A lysine stood out from a helix of the target, a HicB family antitoxin of a type II toxin-antitoxin system from Nitrososphaera sp. In the starting complex, all three CDR loops of a nanobody converged on its long side chain.

Target sequence: MPVKVGKKTYTARVHHDKKEKYAYSGKCVELPAAITAGRTMDELKKNMKEAIQLVLKATKDVPSKPQLA

Starting nanobody: QVQLQESGGGLVQPGGSLRLSCAASGSSSILPYMGWYRQDPGKGRELVALINKYGRTLYAGSVKGRFTISRDNAKNTVYLEMSSLKPEDTAVYYCNAADGFDPEDSTEFWGQGTQVTVSS

Computed backbone of the complex, before any changes:
């Protein structure tokens, strides 16, 4: 499942278990920390976009540490 | 302009607990992201926990199950409940915020840092 965030498209690997309330689960291939679920495919795609955005925010360049303490 | 003020750091024994707070001022909007990073002397900053304005969270693996991030959107304030503290949790903890959801469209803001020391 392609998921566009900003200018990039990410790949979500989807699993469907129709016995679960959140029947659709997904994990981003490029960002393995982005894992979520949804009741529908549309809800999963929305939740995956949010999860990817969160991981991208978490990994955005932080200020370089000072070279000294 | 957004300004961040941390509080709640200090000295605690191993196994102890602390609660960090960070209040944002200078924004009329609920900030899309707030979170906590930490830095050991001589190392880079590392993520501790992050929360978006809808309540979705992300934790570093080293703190998952021990730390809880939360926020109060009405106060633009983020909290970090720290429990089962270990000596390796000793660091300067920095509050962080971002004013956009997409990496291309956001500005990052940082607090001054608060020292957390876990020692006997």
């Amino acid at each position: 499942m392609p998921v566009k965030v900003g200018k990039k498209t990410y790949t979500a690997r989807v699993h469907h278990d129709k016995k679960e309330k959140y029947a659709y689960s997904g994990k981003c291939v490029e960002l393995p920390a982005a894992i979520t679920a949804g009741r529908t495919m549309d809800e999963l795609k929305k939740n995956m976009k949010e999860a990817i955005q969160l991981v991208l925010k978490a990994t955005k360049d932080v200020p370089s540490k000072p070279q000294l303490a | 302009q957004v300004q961040l003020q941390e509080s709640g750091g200090g000295l605690v024994q191993p196994g102890g607990s602390l609660r960090l707070s960070c209040a944002a001022s200078g924004s009329s909007s609920i900030l899309p992201y707030m979170g906590w990073y930490r830095q050991d002397p001589g190392k880079g900053r590392e993520l501790v926990a992050l929360i978006n304005k809808y309540g979705r969270t992300l934790y570093a693996g080293s703190v998952k199950g021990r730390f809880t991030i939360s926020r109060d959107n009405a106060k633009n304030t983020v909290y970090l409940e720290m429990s089962s503290l270990k000596p390796e949790d000793t660091a300067v903890y920095y509050c962080n915020a971002a004013d956009g959801f997409d990496p291309e469209d956001s500005t990052e803001f940082w607090g001054q840092g608060t020292q957390v020391t876990v020692s006997s």

Nothing here was measured: both the structures and the outcomes were computed. Numbering runs sequentially along each chain, without an antibody scheme, and every mutation was in the binder.

That lysine, target Lys57, lay against binder Tyr33, Leu50 and Ala98, hydrogen-bonded to Asn96 and paired with Glu108. To one side, binder Arg56 reached target Thr36 and Glu50; to the other, framework residues Tyr37 and Trp110 covered target Val62.

## Variant 1: positions 56 and 101

Predicted binding by the variant with arginine 56 to glycine and phenylalanine 101 to arginine trailed far behind that of the starting design. No reliable pose emerged. Glycine could replace neither arginine's polar bonds to target Thr36 and Glu50 nor its packing on Ala51 and Leu54. That seemed the likelier cause, as binder Phe101 had only grazed target Gln53.

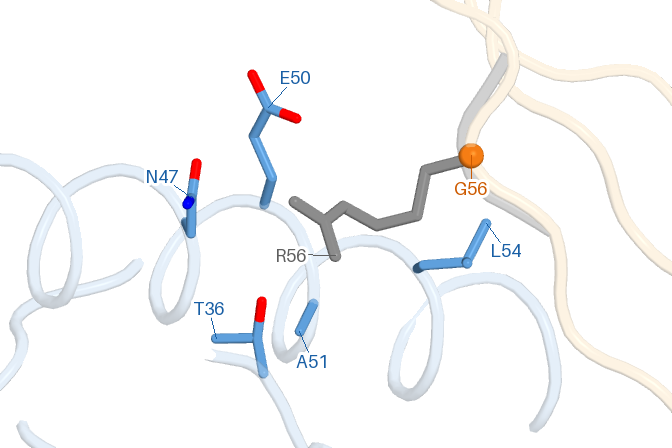
Arginine 56 (gray) to glycine (orange), laid onto the earlier pose, with target Thr36, Glu50, Ala51 and Leu54 in blue. Here and below, any dashes link polar atoms that lie close in one sampled model; the discussion ignores those that don't recur across predictions.

## Variant 2: positions 101 and 108

Phenylalanine 101 to leucine with glutamate 108 to arginine sent predicted affinity sharply down, and the binder could not be placed with confidence. Its Glu108 had lain against target Lys57 and Lys60, forming a salt bridge to the former, so a positive charge there was probably repelled.

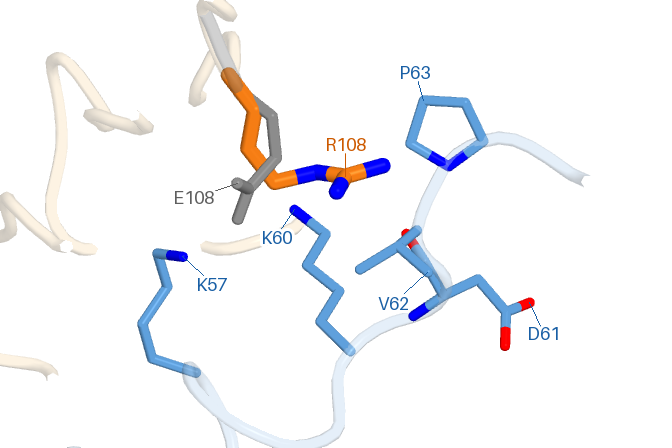
Glutamate 108 to arginine, laid onto the earlier pose, near target Lys57, Lys60 and Asp61.

## Variant 3: positions 33 and 106

For tyrosine 33 to tryptophan with serine 106 to threonine, the computed binding outlook was negative. Binder Tyr33 had rested on target Leu54 and Lys57, while Ser106 merely brushed target Lys60. The larger ring may have fitted poorly, though no trustworthy pose was available to show it.

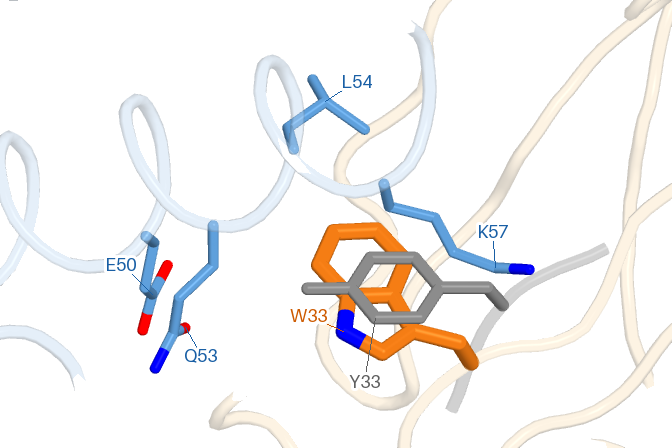
Tyrosine 33 to tryptophan, with target Glu50, Gln53, Leu54 and Lys57.

## Variant 4: position 56

With arginine 56 to phenylalanine, the binder was predicted to hold the target far less firmly. This mutation alone left the pose uncertain. A rigid, nonpolar ring presumably could not lie along target Ala51 and Leu54 and also satisfy the polar groups nearby, as arginine had.

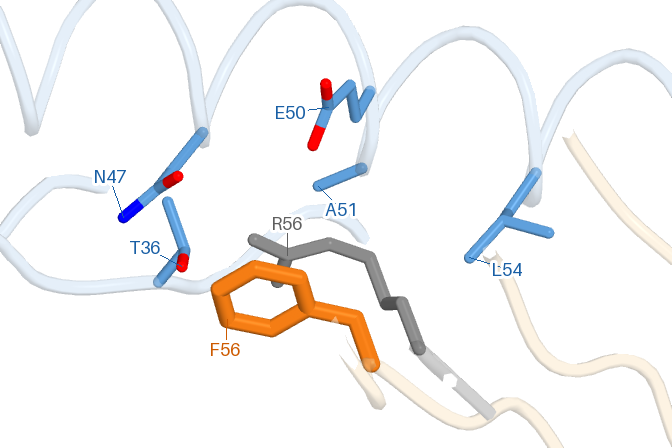
Arginine 56 to phenylalanine, with target Thr36, Glu50, Ala51 and Leu54.

## Variant 5: positions 52 and 103

Modelled binding with asparagine 52 to isoleucine and proline 103 to isoleucine fell short of the running best. Binder Asn52 had skimmed target Glu50 and Leu54, while Pro103 had met target Leu56 and made a backbone hydrogen bond to Lys60. Without a dependable new pose, the cause stayed open.

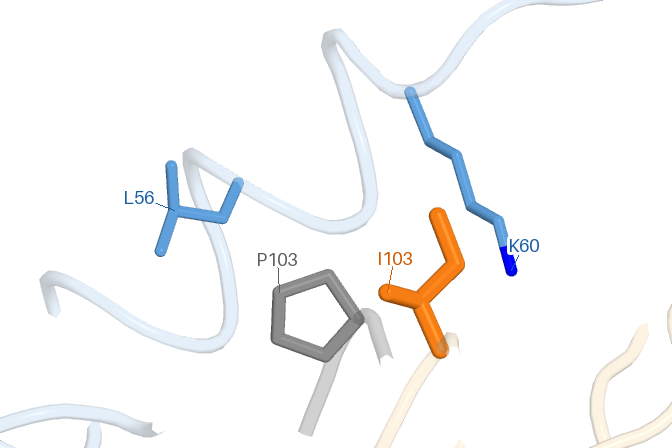
Proline 103 to isoleucine, laid onto the earlier pose, beside target Leu56 and Lys60.

## Variant 6: positions 33 and 101

Tyrosine 33 to phenylalanine with phenylalanine 101 to glutamate moved predicted affinity up. Without its hydroxyl, the ring at 33 kept target Leu54 and Lys57 and added Gln53, while binder Leu58 picked up target Ala58. Glu101 remained at the binder's fringe, hardly touching target Gln53. Closer ring packing or added negative charge near a lysine-rich site may have helped. Both mutations were carried forward.

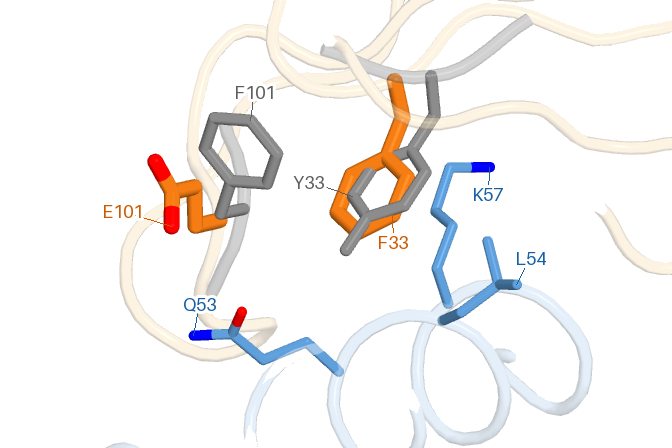
Tyrosine 33 to phenylalanine and phenylalanine 101 to glutamate, with target Gln53, Leu54 and Lys57.

## Variant 7: positions 52 and 108

Asparagine 52 to arginine with glutamate 108 to lysine gave a strongly negative computed outlook and no credible pose. Binder Asn52 had made little contact, but Glu108 had paired with target Lys57. As in variant 2, charge repulsion was plausible, though again the reversal was not tested alone.

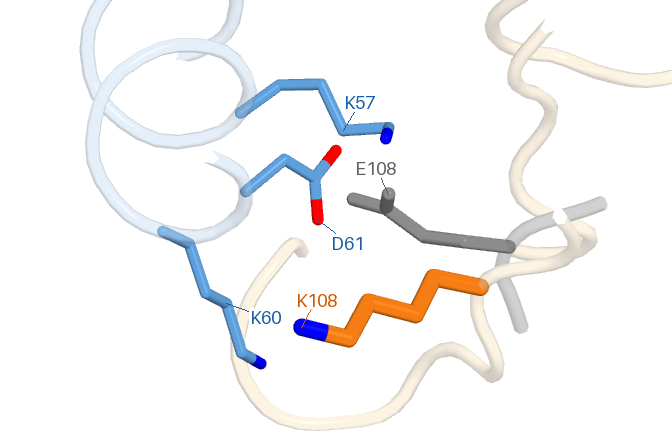
Glutamate 108 to lysine, with target Lys57, Lys60 and Asp61.

## Variant 8: positions 50 and 54

With leucine 50 to phenylalanine and tyrosine 54 to tryptophan, the binder was expected to hold less firmly. Its Leu50 had nestled among target Leu54, Lys57 and Ala58, and its Tyr54 had leaned on target Glu50. Either enlargement might have crowded the helix, but the pose was too uncertain to tell.

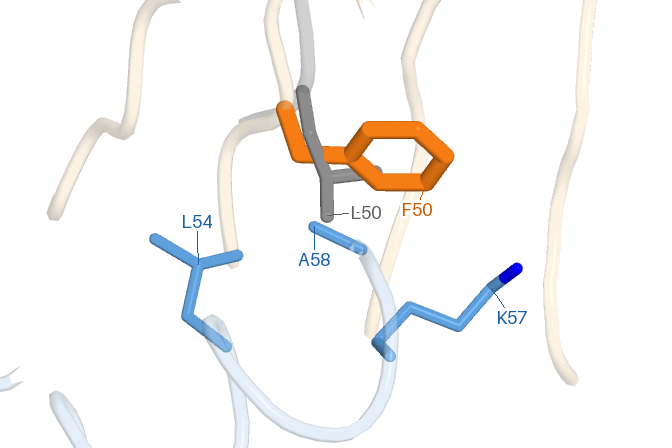
Leucine 50 to phenylalanine, with target Leu54, Lys57 and Ala58.

## Variant 9: position 58

Predicted binding by the leucine 58 to phenylalanine variant surpassed that of the running best. The ring kept target Leu54 and Ala58 but gave up Val55. Elsewhere, binder Pro103 gained target Lys57, and binder Asp102 lost target Gly6. A broad, flat face may have covered this nonpolar patch better, although the contacts alone did not explain the gain. The mutation was kept.

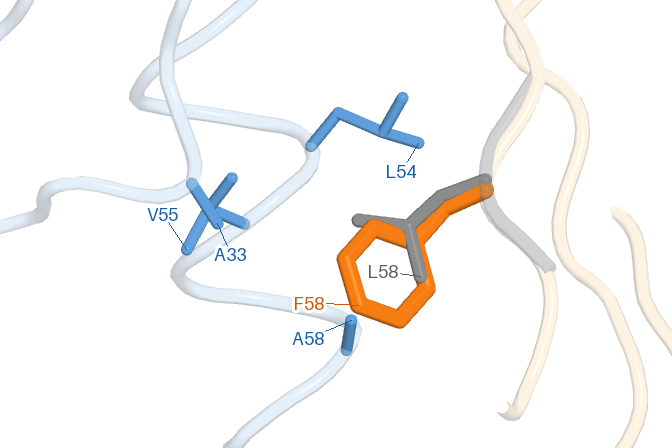
Leucine 58 to phenylalanine, with target Ala33, Leu54, Val55 and Ala58.

## Variant 10: positions 103 and 108

Proline 103 to valine with glutamate 108 to aspartate raised predicted affinity. Valine stayed against target Leu56 and Lys57 and traded the backbone hydrogen bond to Lys60 for packing. The shorter acid preserved the salt bridges to both lysines, and binder Ala98 regained target Lys57. The loop may have settled more snugly, but neither mutation could be credited alone. Both joined the running best.

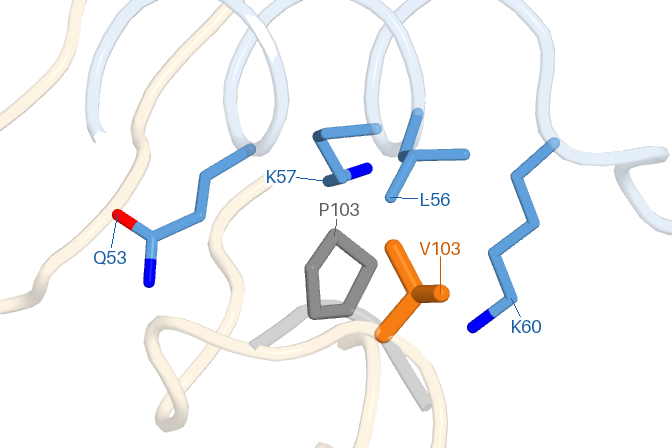
Proline 103 to valine, with target Gln53, Leu56, Lys57 and Lys60.

## Variant 11: position 56

For arginine 56 to tyrosine, the predicted binding outlook was much poorer. Tyrosine hydrogen-bonded to target Asn47 and touched Glu50, but lost the Glu50 salt bridge and the packing on Ala51 and Leu54. Binder Ala98 also left target Lys57. Even with a polar tip, a ring seemed unable to follow arginine's path along the helix.

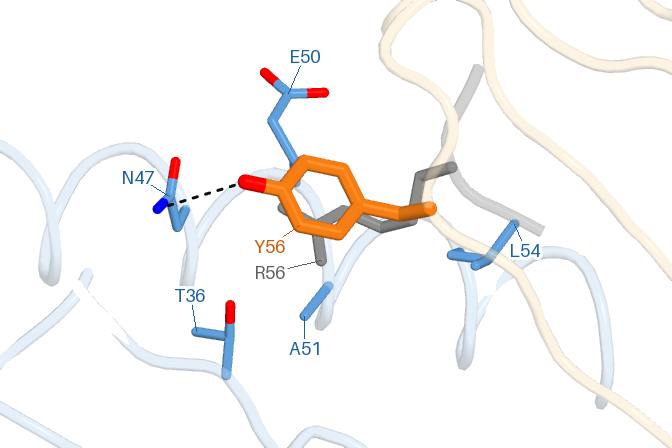
Arginine 56 to tyrosine, with target Thr36, Asn47, Glu50, Ala51 and Leu54.

## Variant 12: positions 33 and 58

With phenylalanine 33 to alanine and phenylalanine 58 to isoleucine, the modelled binder held about as firmly as before. Alanine retained only target Lys57, and binder Arg56 lost its packing and salt bridge with target Glu50. Gains may have compensated: isoleucine added target Val55, while binder Arg45 and Glu104 reached target Val62 and Lys7, respectively. Neither mutation was kept.

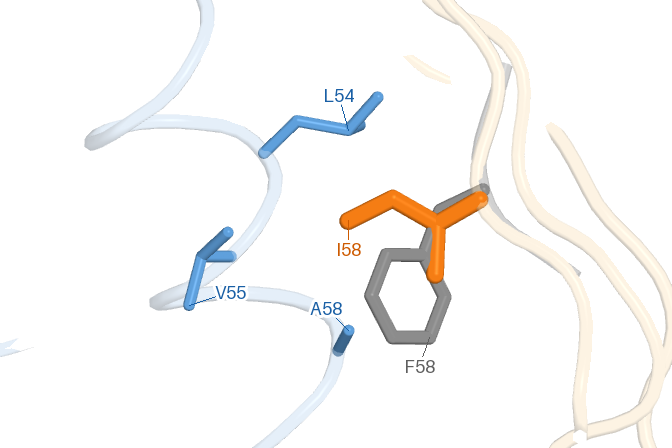
Phenylalanine 58 to isoleucine, with target Leu54, Val55 and Ala58.

## Variant 13: positions 54 and 96

Computed binding with tyrosine 54 to asparagine and asparagine 96 to leucine exceeded that of the running best. The exchanges were opposite: binder Asn54 replaced packing on target Glu50 with a hydrogen bond, while Leu96 replaced a hydrogen bond to target Lys57 with packing. An amide suits a carboxylate and leucine suits lysine's hydrocarbon stem, so either could have helped. Both were carried forward, although binder Ala98 lost target Lys57 and Asp108 lost its bridge to target Lys60.

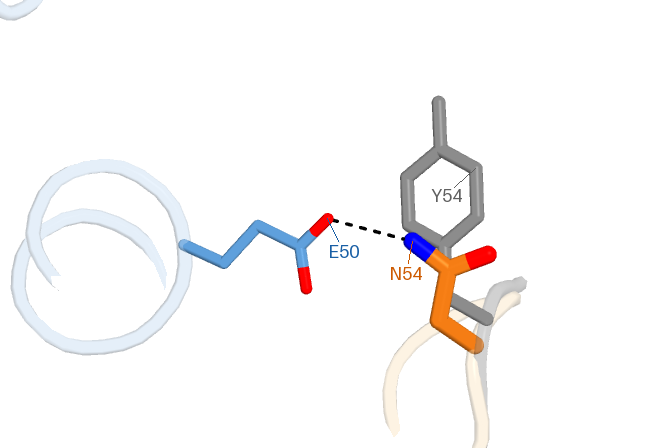
Tyrosine 54 to asparagine, with target Glu50.

## Variant 14: position 96

Leucine 96 to isoleucine drove predicted affinity steeply down. The isomer made no lasting contact with target Lys57, and binder Phe58 lost target Val55, which it had reached in the running best. Branching nearer the backbone probably left the side chain the wrong shape to meet the lysine.

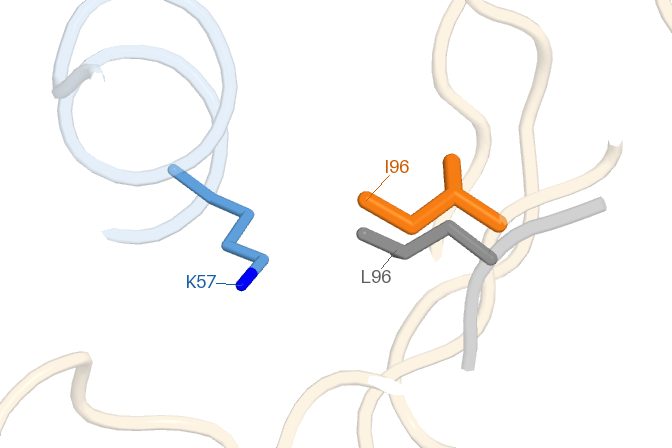
Leucine 96 to isoleucine, with target Lys57.

## Variant 15: positions 33 and 109

For phenylalanine 33 to tyrosine with phenylalanine 109 to proline, the computed outlook was far worse, with no reliable pose. Binder Phe33 had covered target Gln53, Leu54 and Lys57, whereas Phe109 had no steady partner. Since tyrosine had been accommodated at the start, I suspect proline distorted the end of CDR3, though the pair could not establish that.

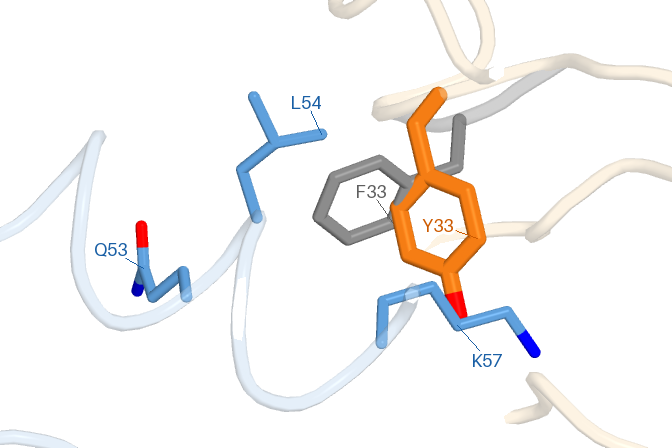
Phenylalanine 33 to tyrosine, laid onto the earlier pose, with target Gln53, Leu54 and Lys57.

## Variant 16: positions 33 and 52

With phenylalanine 33 to isoleucine and asparagine 52 to alanine, the binder's predicted hold was much weaker. Target Gln53 lost both its packing against position 33 and its hydrogen bond to binder Asp102, and alanine gave up a faint contact with target Glu50. Losing the ring seemed an incomplete explanation, since variant 12 had tolerated that.

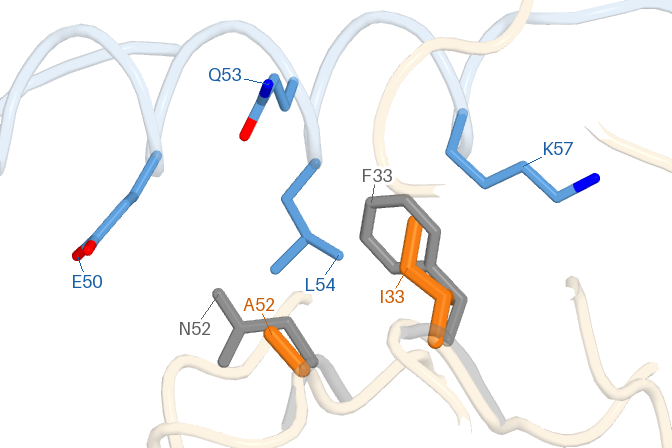
Phenylalanine 33 to isoleucine and asparagine 52 to alanine, with target Glu50, Gln53, Leu54 and Lys57.

## Variant 17: position 50

Predicted binding by the leucine 50 to valine variant lagged far behind the running best. Valine still met target Leu54 and Ala58 but was apparently too short to reach Lys57. A restored salt bridge between binder Asp108 and target Lys60 did not make up the difference.

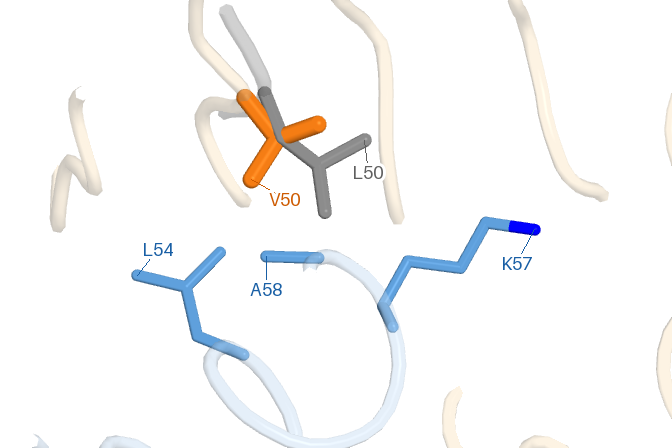
Leucine 50 to valine, with target Leu54, Lys57 and Ala58.

## Variant 18: position 33

Phenylalanine 33 to leucine lowered predicted affinity. Leucine kept target Lys57 but lost Gln53 and Leu54, while binder Asn52 gained a hydrogen bond to target Glu50 and Arg56 rearranged against target Asn47. Reduced coverage may have mattered, though alanine had shed the same contacts without net cost when accompanied by isoleucine at 58.

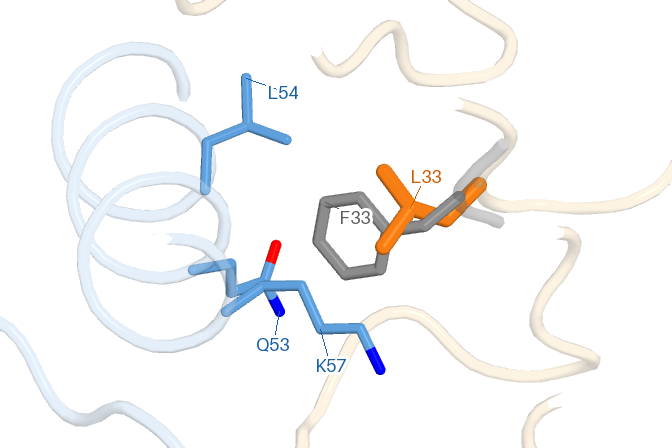
Phenylalanine 33 to leucine, with target Gln53, Leu54 and Lys57.

## Variant 19: positions 56 and 103

For arginine 56 to glutamine with valine 103 to proline, the modelled binding outlook was unfavorable. Glutamine hydrogen-bonded to target Thr36 and the backbone of Asn47 and Ala51, but missed Leu54. Proline recovered the backbone bond to target Lys60, while binder Asp102 lost its bond to target Gln53. Binder Phe58 and Ser106 gained target Ala33 and Lys57, respectively, so the contacts gave no clear explanation.

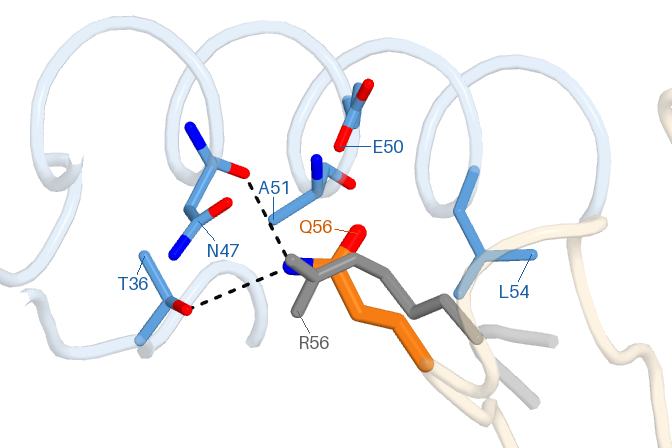
Arginine 56 to glutamine, with target Thr36, Asn47, Glu50, Ala51 and Leu54.

## The final design

Variant 13 was the overall best, with predicted binding far above the start. It carried Phe33, Asn54, Phe58, Leu96, Glu101, Val103 and Asp108, and its interface was modelled with confidence.

Final nanobody: QVQLQESGGGLVQPGGSLRLSCAASGSSSILPFMGWYRQDPGKGRELVALINKNGRTFYAGSVKGRFTISRDNAKNTVYLEMSSLKPEDTAVYYCLAADGEDVEDSTDFWGQGTQVTVSS

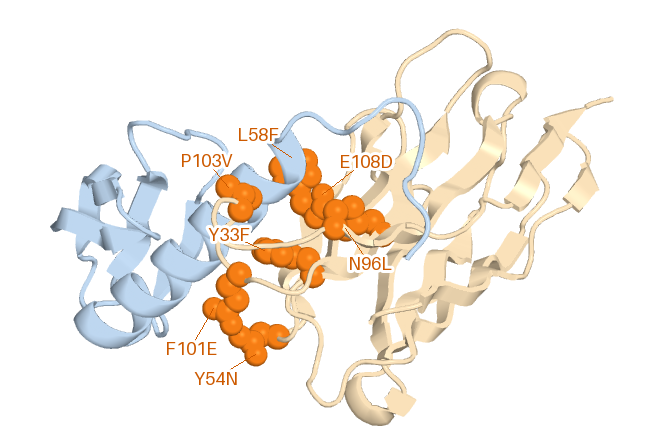
The final complex, with the target pale blue, the binder pale orange and side chains that differ from the start as orange spheres.

The predictions favored a binder that surrounded target Lys57 with nonpolar side chains and met its charge with an acid. Binder Phe33, Leu50, Leu96 and Val103 supplied the packing, and Asp108 the salt bridge. Shape mattered: valine at 50 and isoleucine at 96 were each very costly alone. Phenylalanine beat leucine at 33, although alanine was tolerated in one pairing.

Along the helix, they favored phenylalanine at binder position 58 over target Leu54, Val55 and Ala58, and a long, flexible arginine at 56 that packed on the helix while hydrogen-bonding to target Thr36 and Asn47. Its salt bridge to target Glu50 appeared dispensable, being absent from the final model. Binder Asn54 and Asp102 gave target Glu50 and Gln53 polar partners, and framework aromatics covered target Val62.

The clearest things to avoid were rings at binder position 56 and branching close to the backbone at 50 or 96. Paired mutations also argued, less directly, against positive charge at 108, extra bulk at 33 or 50, and proline at 109.